Nanobody variants against a Bacillota N-acetyltransferase

The site on this Bacillota N-acetyltransferase poses a problem of mixed chemistry. Nonpolar side chains from helices, a strand and loops lie among glutamates, lysines and other polar groups, so a binder has to cover hydrocarbon surface while leaving each nearby charge either a partner or access to water. The structures described here are models, and every statement about binding rests on computation rather than measurement.

Target sequence: MRFPILETKRLKLIEITHQHLDSIFSILSLEEVTKYYGTDPFILPAEATKLIDMYHKNFHEKRGIRWGIKLKENQKIIGTIGLNALQLNNKRAEIGYELHPSYWRNGFATEALKEVLNFSFEQLDLHRVGAVVYPENTVSLNLLKKLGFTNEGLLRDYIYQNKQSHDTYVLSLLKHEWEKSQVK

Starting nanobody (VHH): EVQLVESGGGLVQPGGSLRLSCAASGFDISVSRMSWVRQAPGKGLEWIGRIAFFGDTSYNPSLKSLVTISRDNSKNTLYLQMNSLRAEDTATYYCATRKRSSEDLEYKDYWGQGTTVTVSS

Backbone model:
């Protein structure tokens, strides 16, 4: 089973391997990045090794796909994006992403999200892509709403982070809604 | 360049079986969603089914018991197995895919020329 490499105007979405360890560690060791990610900042490189191993396991078990976001201009890994909780029998997954702060507000998240949504609905034949977002993460909420996601409600004490439980919103985009946005 | 070539059509008796092939070139079917569609004489297009990236299939409910979609990634070839054929299954059968064009990065539909199946006693 081959890993699906994706490409956009400025980005290449690639398989994360252990040669990207330093990039993954440097991104996920930043508090600004992990604040709304649902995990504490990495302290030890071994945590990034375990995460990369989990990405590979999830892909082989058809439970998820996680891409490294590579910027074509400088060939750097600037973040990750992917599908979690992939359930082919229920035709759904959850989408998540993060970027290194130096690359925020350049449209890279939007560009990567559009390509992963296209892959999800066209190549995986999913009927639903969900997102779980902290209410305080208004940037992500606004971005997802612009992409056509519907806020379905609040999940109470859904994520445990920084020694406490946090509420999150659940949003979704359905295949037929995505298809209507592609007409024109 | 993306090309799809169907083969395996012909005359078959009612109740018979037939396997159609779709040879793909210019892309890797192992990472692509592939579809089968048919068109009976004087009728519109009818979706038969698809095989998605992970190999999972879905079918037109009215045809589900009669057809099976599979692929051989080593031959870059898609198959349609049809069983218990009836006269109403007489049609031209096409395989199709939707791929991003390398020229303009727009998604385009690619179709084969089709292969004709005639079910007749």
């Amino acid at each position: 089973m081959r890993f699906p490499i994706l490409e956009t105007k400025r980005l290449k979405l690639i398989e994360i391997t252990h040669q990207h360890l330093d990039s993954i560690f440097s991104i996920l060791s930043l508090e600004e990045v992990t604040k709304y990610y649902g995990t504490d900042p990495f302290i030890l490189p071994a945590e990034a090794t375990k995460l990369i191993d989990m990405y590979h396991k999830n892909f082989h078990e058809k439970r998820g796909i996680r891409w490294g976001i590579k910027l074509k201009e400088n060939q750097k890994i600037i973040g990750t994006i992917g599908l979690n909780a992939l359930q082919l029998n229920n035709k759904r997954a959850e989408i998540g992403y993060e970027l290194h702060p130096s690359y925020w507000r350049n449209g890279f998240a939007t560009e990567a999200l559009k390509e992963v949504l296209n892959f999800s609905f066209e190549q995986l034949d999913l009927h639903r892509v969900g997102a779980v977002v902290y209410p305080e993460n208004t940037v992500s909420l606004n971005l997802l709403k612009k992409l056509g996601f519907t806020n379905e409600g609040l999940l109470r004490d859904y994520i445990y982070q920084n020694k406490q439980s946090h509420d999150t919103y659940v949003l979704s985009l359905l295949k037929h809604e995505w298809e209507k946005s592609q007409v024109k | 360049e993306v090309q799809l070539v169907e083969s395996g059509g012909g005359l078959v008796q009612p109740g018979g079986s037939l396997r159609l092939s779709c040879a793909a070139s210019g892309f890797d079917i192992s990472v692509s969603r592939m579809s089968w569609v048919r068109q009976a004489p004087g009728k519109g297009l009818e979706w038969i089914g698809r095989i998605a990236f992970f190999g999972d299939t879905s079918y037109n409910p009215s045809l589900k018991s009669l057809v099976t979609i599979s692929r051989d990634n080593s031959k870059n070839t898609l198959y349609l197995q049809m069983n218990s054929l009836r006269a109403e299954d007489t049609a031209t059968y096409y395989c199709a895919t939707r791929k991003r064009s390398s020229e303009d990065l727009e998604y385009k539909d690619y179709w084969g020329q089709g292969t004709t199946v005639t079910v007749s006693s």

Residues are numbered sequentially along each chain, without an antibody scheme. In the starting model, the binder's CDR2 loop sets Phe53 and Phe54 against largely nonpolar target residues. Binder Arg33, Arg50, Arg98 and Arg100 face the target's acidic Glu115, Glu122 and Asp125, while binder Asp28 pairs with target Arg2 and binder Tyr107 hydrogen bonds to target Asn118. Each mutant is made from and compared with the reference, meaning the best design so far.

The first mutant combines R50N and F54E, both in CDR2, and gives a predicted loss. In the reference, binder Arg50 forms a salt bridge with target Asp125, and Phe54 lies among target Met1, Phe59, Lys62, Ile65, Leu86, Leu88 and Leu124. The mutant cannot be placed reliably on the target, so its contacts are unknown. A carboxylate would probably be costly to bury in that nonpolar pocket, but the missing arginine may also contribute. Neither replacement is kept.

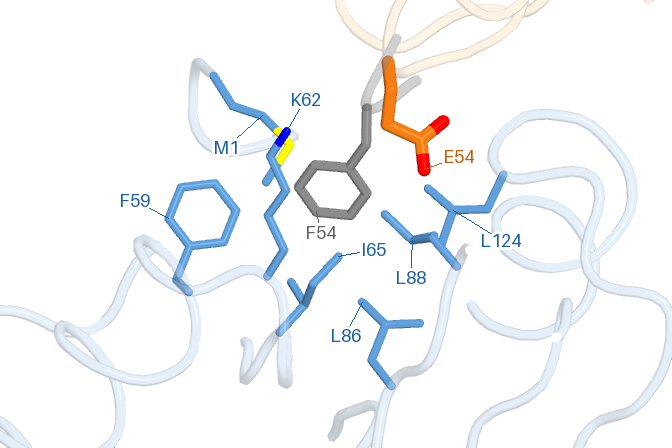
F54E is shown with the old side chain in gray, the new one in orange, and target residues including Phe59, Ile65, Leu86 and Leu88 in blue. Each close-up shows one of several predicted models, with close polar atoms joined by dashes; the text counts only contacts that most of the models share.

With R33E in CDR1 and A52Y in CDR2, predicted affinity is about the same. Binder Arg33 forms salt bridges with target Glu122 and Asp125 but sits near the like charge of target Lys175. Glu33 gives up both the attractions and the repulsion, keeps a backbone hydrogen bond to target Gln123 and rests against that residue. Tyr52 reaches Gln123 and Asp125, which alanine only grazes. Elsewhere, binder Val31 and Leu105 gain contacts while Arg50 and Arg98 lose their salt bridges. These changes may cancel, and the reference stands.

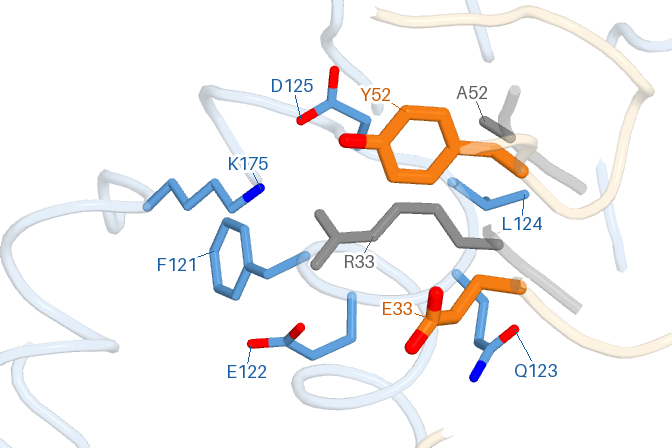
R33E and A52Y are shown beside target Glu122, Gln123, Asp125 and Lys175.

The pair D28R and F54Y makes the modelled interaction weaker and is set aside. No dependable structure of the complex emerges, so any explanation comes from the old contacts. D28R puts a positive charge in CDR1 where aspartate paired with target Arg2, and F54Y brings a hydroxyl to a mostly nonpolar pocket. Either could account for the loss.

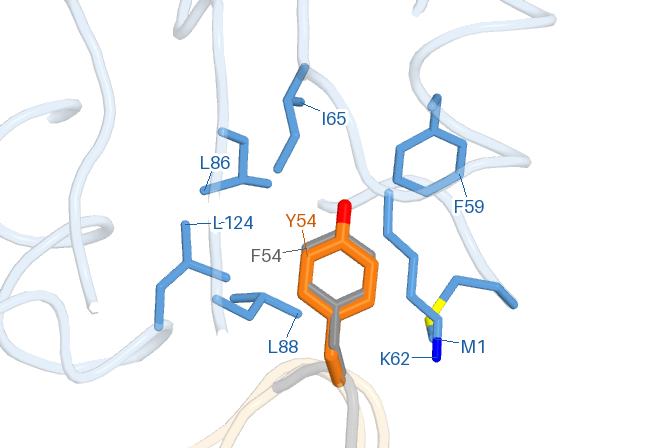
F54Y is shown among target Met1, Phe59, Lys62, Ile65 and Leu124.

R33A alone produces a predicted gain. Binder Ala33 retains the backbone hydrogen bond to target Gln123 and lies against it. The arginine's salt bridges to target Glu122 and Asp125 disappear, as does the one from binder Arg98 to Glu122, but the close approach to target Lys175 goes too, and binder Ala52 now meets target Leu124. A plausible reading is that closer seating and less repulsion outweigh the ion pairs, which must compete with water. This mutant becomes the reference.

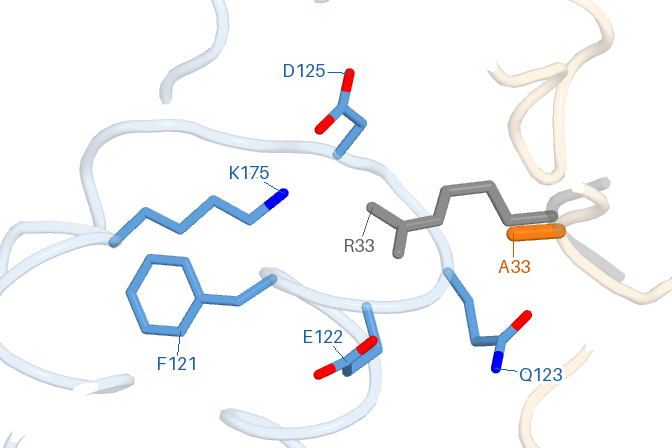
R33A is shown with target Glu122, Gln123, Asp125 and Lys175.

When A52T in CDR2 accompanies D104S in CDR3, the modelled interface deteriorates sharply. Binder Ala52 touches target Leu124 in the reference, whereas Asp104 has no consistent target partner. The mutant's placement is too uncertain to interpret. Threonine's branch close to the backbone may be awkward at position 52, although bulk alone is a poor explanation, since tyrosine was tolerated alongside R33E. An indirect effect of D104S also remains possible. Both are dropped.

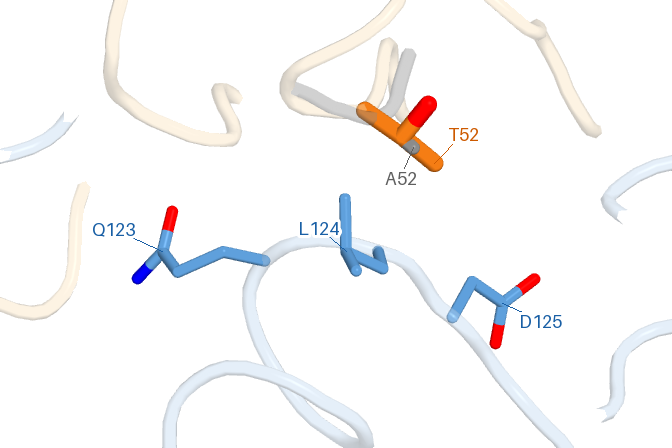
A52T is shown next to target Gln123, Leu124 and Asp125.

A33T leaves predicted affinity far lower, and alanine stays. Binder Ala33 sits against target Gln123 and bonds to it through the backbone, while the threonine mutant yields no trustworthy binding geometry. The much longer arginine can hold that same bond, so shape is a likelier cause than size. Branching at the beta carbon may crowd the main chain or alter its conformation.

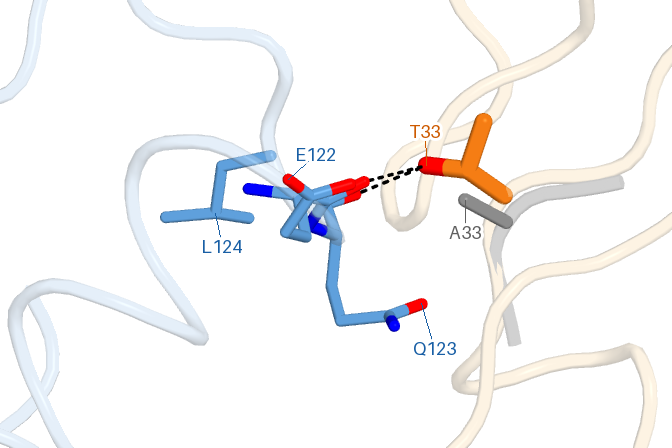
A33T is shown against target Glu122, Gln123 and Leu124.

The single replacement F54W brings a predicted loss. Binder Trp54 reaches the same target residues as phenylalanine, including Phe59, Ile65 and Leu88, but binder Ala52 loses its contact with target Leu124. The larger ring may enter the pocket at the price of displacing the neighboring part of CDR2. Phe54 is retained.

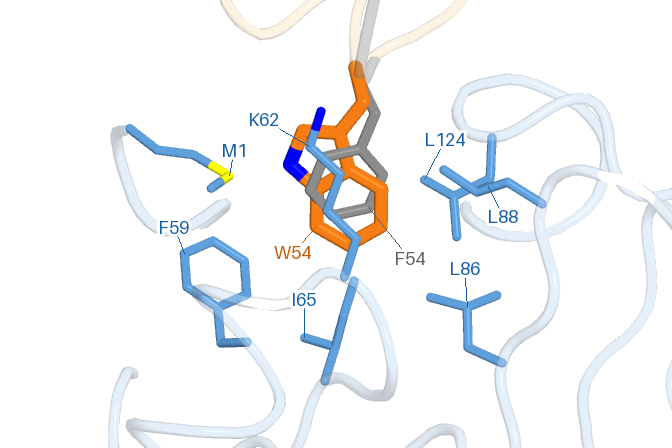
F54W is shown among target Phe59, Ile65, Leu86, Leu88 and Leu124.

With S32N in CDR1 and R100K in CDR3, the modelled interaction gets stronger. The contacts do not explain why. Binder Asn32 only brushes target Gln123, as serine does, and Lys100 repeats the arginine's salt bridge to target Glu115 and its hydrogen bond to the backbone of target Glu7. Lysine's compact charged tip might fit better between that helix and loop, but neither replacement can be credited separately. Both enter the reference.

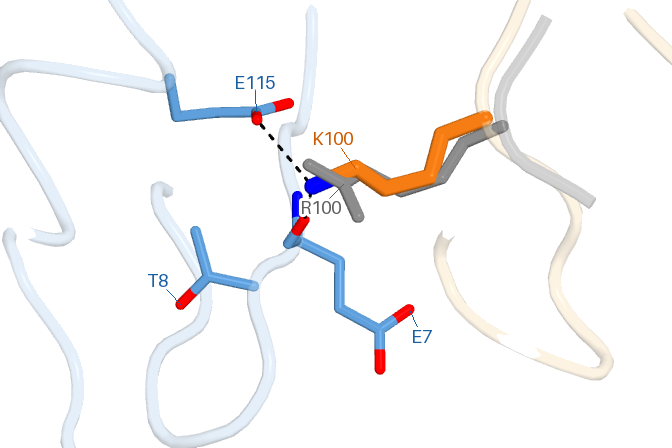
R100K is shown with target Glu7, Thr8 and Glu115.

Combining F53V with K100N causes a large predicted loss. Binder Phe53 spans target Pro4, Phe59, Phe119, Gln123 and Leu124. Valine keeps the main-chain hydrogen bond to Gln123 but falls short of Pro4 and Phe59. Binder Asn100 still bonds to the backbone of target Glu7 but, being neutral, cannot form the salt bridge to Glu115. Both losses plausibly matter, and a new contact between binder Leu105 and target Thr8 does not compensate. The reference is unchanged.

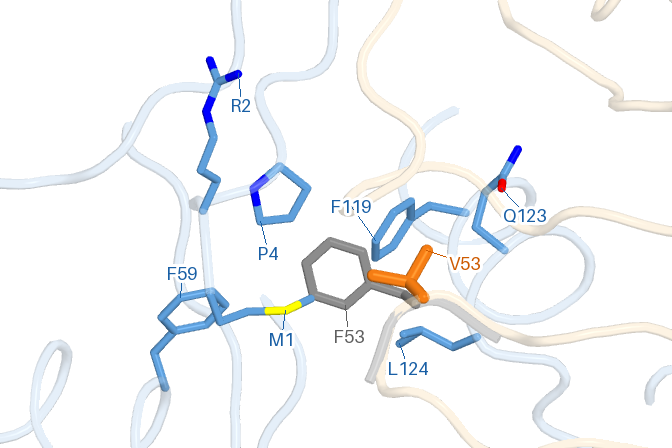
F53V is shown beside target Pro4, Phe59, Phe119, Gln123 and Leu124.

V31A in CDR1 together with R50H in CDR2 leaves the modelled interface about as good as before. Binder residue 31 is at the fringe of the interface as either valine or alanine. Arg50, which in this reference hydrogen bonds to the backbone of target Glu122, gives way to a histidine that touches and hydrogen bonds to target Asp125. One polar contact seems to stand in for another, and the pair is not carried forward.

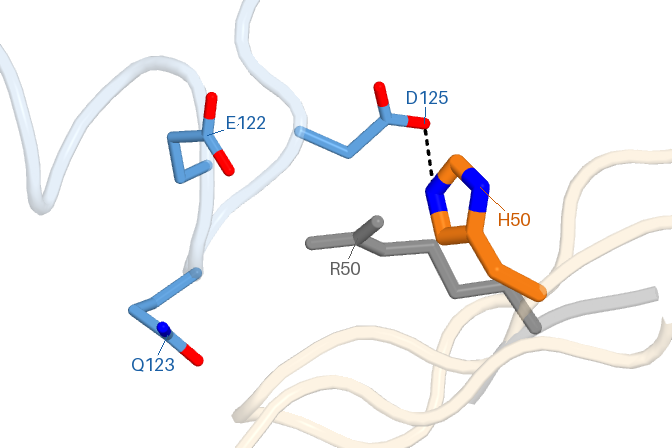
R50H is shown with target Glu122, Gln123 and Asp125.

Y107R, in CDR3, makes little difference to predicted affinity. Binder Tyr107 lies against target Glu115 and Asn118 and hydrogen bonds to both. Arginine keeps the Asn118 interactions and forms salt bridges with Glu115 and Glu122 along the same helix, while binder Arg98 regains its bridge to Glu122. The cost of taking these charges out of water may offset their attraction. The reference keeps tyrosine.

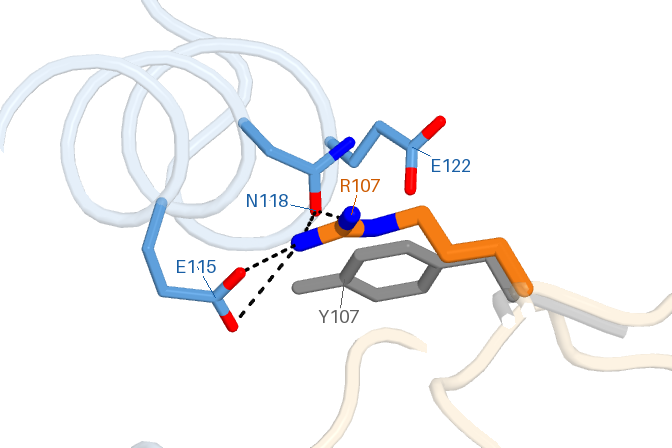
Y107R is shown alongside target Glu115, Asn118 and Glu122.

For S58A in CDR2, the modelled interaction is essentially unchanged. Binder Ser58 makes only glancing contact with target Asp125 in this reference, and alanine has no persistent target contact. The hydroxyl appears to contribute little here, and serine remains.

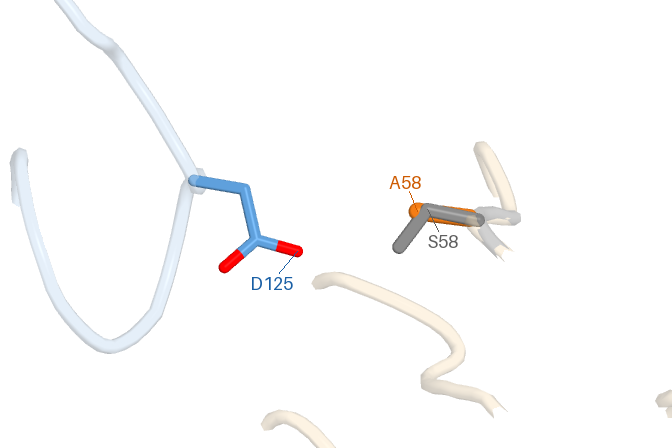
S58A is shown near target Asp125.

The CDR1 replacements D28I and A33M lower predicted affinity. Binder Ile28 still touches target Arg2 but loses the salt bridge. Met33 keeps the backbone bond to target Gln123 and extends to Glu122, while binder Phe53 no longer rests against Gln123 and Arg50 switches from the Glu122 backbone to a salt bridge with target Asp125. The missing charge at 28, crowding from the longer side chain at 33, or both could be responsible. Neither is adopted.

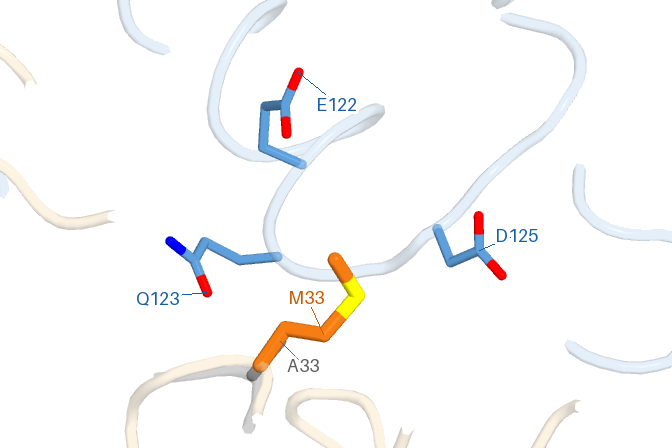
A33M is shown with target Glu122, Gln123 and Asp125.

With K100H alone, the modelled interaction gets much weaker. Binder Lys100 links the backbone of target Glu7 to the carboxylate of target Glu115. Histidine manages only a hydrogen bond to Glu115, and binder Leu105 also loses its hold on Glu7. Because histidine is shorter and mostly neutral, the result suggests a need for reach and positive charge, which arginine and lysine supply and asparagine lacks. Lys100 stays.

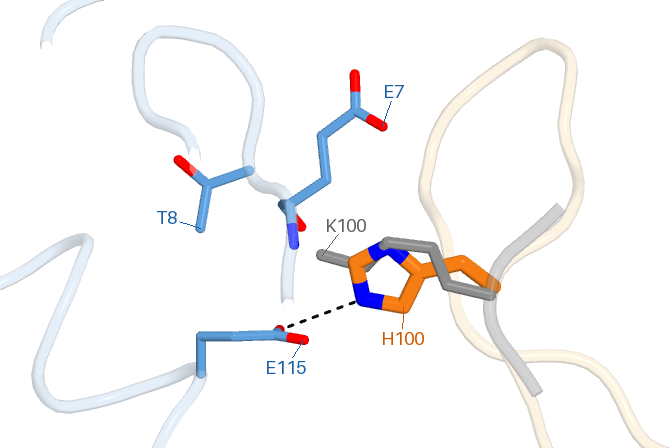
K100H is shown beside target Glu7, Thr8 and Glu115.

F53R results in a large predicted loss and is discarded. Binder Arg53 retains the main-chain bond and contacts with target Pro4, Phe119 and Gln123, but loses Phe59 and Leu124. Its neighbor Phe54 also parts from target Lys62 and Leu86, and binder Arg50 again shifts to target Asp125. A flexible, charged side chain appears to be a poor substitute for a ring on this nonpolar surface, with effects that spread along CDR2.

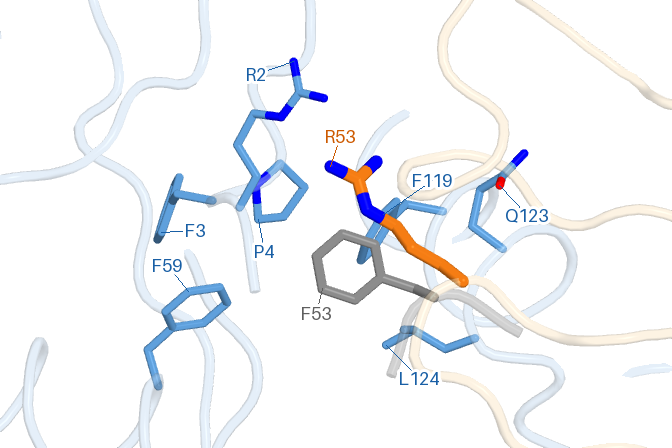
F53R is shown among target Pro4, Phe59, Phe119, Gln123 and Leu124.

When V31L in CDR1 is paired with S101D in CDR3, the modelled interface improves. Binder Leu31 lies against target Arg2, which the shorter valine scarcely reaches. Residue 101 has no stable target contact as either serine or aspartate. The leucine's added contact is the visible explanation, though an effect of Asp101 on loop shape or overall charge cannot be excluded. Both replacements join the reference.

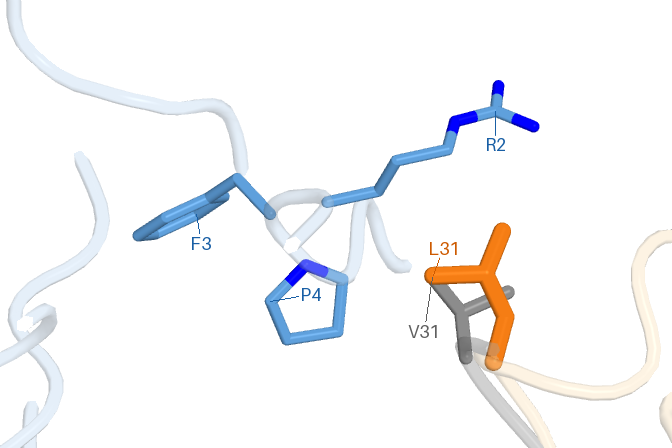
V31L is shown next to target Arg2, Phe3 and Pro4.

Predicted affinity is far lower with F53Q. Binder Gln53 holds the main-chain bond and still meets target Phe119 and Gln123, but loses Pro4, Phe59 and Leu124. Binder Asp28, Phe54 and Tyr107 also lose close contact with target Arg2, Lys62 and Glu115, respectively. Since a neutral replacement fares badly too, the common problem at position 53 is probably the missing ring. Phenylalanine is kept.

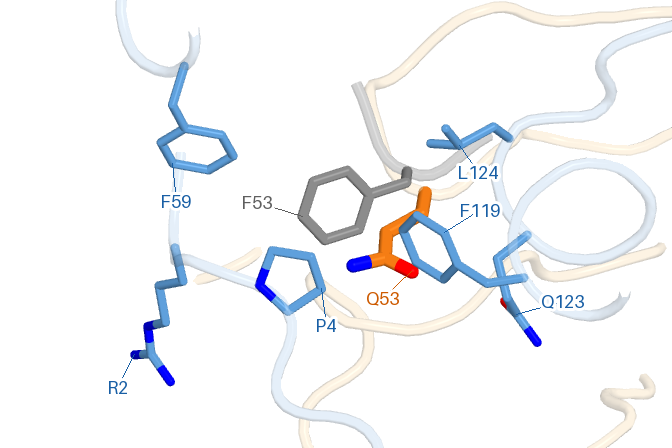
F53Q is shown with target Pro4, Phe59, Phe119, Gln123 and Leu124.

With D56I in CDR2 and L105N in CDR3, the modelled interface deteriorates greatly. Binder Ile56 gains contact with target Leu88, which aspartate only skims. Asn105 gives up the leucine's contact with target Glu7 and merely grazes Thr8 and Lys9. Losing nonpolar cover where binder Lys100 also bonds may be costly, or Asp56 may help shape CDR2, but these modest contact changes do not clearly explain so large an effect. Neither replacement is retained.

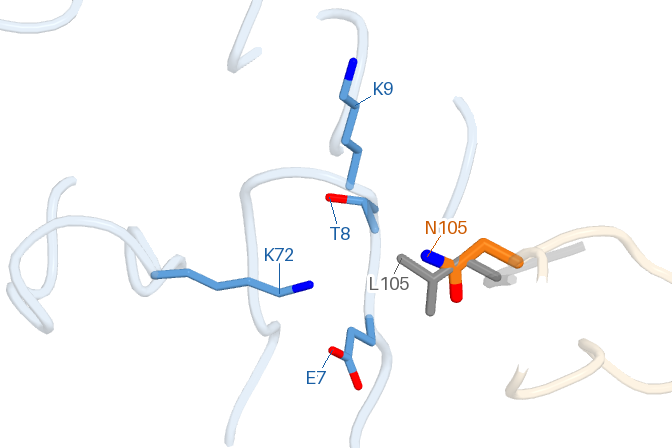
L105N is shown near target Glu7, Thr8, Lys9 and Lys72.

The best design overall is the reference carrying V31L, S32N, R33A, R100K and S101D. Its predicted affinity is far higher than that of the start, and its interface is modelled with confidence.

Final nanobody: EVQLVESGGGLVQPGGSLRLSCAASGFDISLNAMSWVRQAPGKGLEWIGRIAFFGDTSYNPSLKSLVTISRDNSKNTLYLQMNSLRAEDTATYYCATRKKDSEDLEYKDYWGQGTTVTVSS

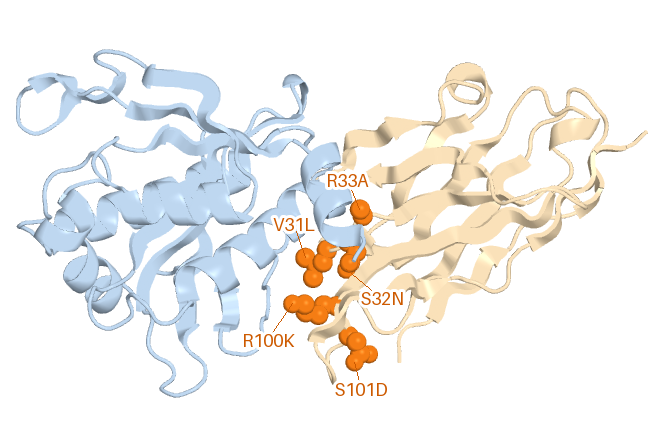
The whole final complex is shown with the target in pale blue, the binder in pale orange and the side chains that differ from the start as orange spheres.

Against this target, the predictions favor a binder built around phenylalanines at 53 and 54. Phe53 covers target Pro4, Phe59, Phe119 and Leu124 while its backbone bonds to Gln123, and every alternative tried loses Phe59. Phe54 fills the adjoining pocket, where tryptophan fares worse, as do the paired mutants containing tyrosine or glutamate. Alanine is the preferred residue at binder position 33, close against target Gln123. Position 100 calls for a long, positive side chain that reaches both target Glu115 and the Glu7 backbone, with lysine in the best design.

Around that core, evidence from paired replacements more tentatively favors binder Asp28 and Leu31 at target Arg2, Ala52 at target Leu124, and Leu105 at target Glu7. Binder positions 50, 58 and 107 allow some variation, and extra salt bridges to the target's acidic residues bring no automatic predicted gain. The models argue against threonine at binder position 33 and possibly at 52, a shorter neutral residue at 100, and any trade of the phenylalanines for polar or charged side chains.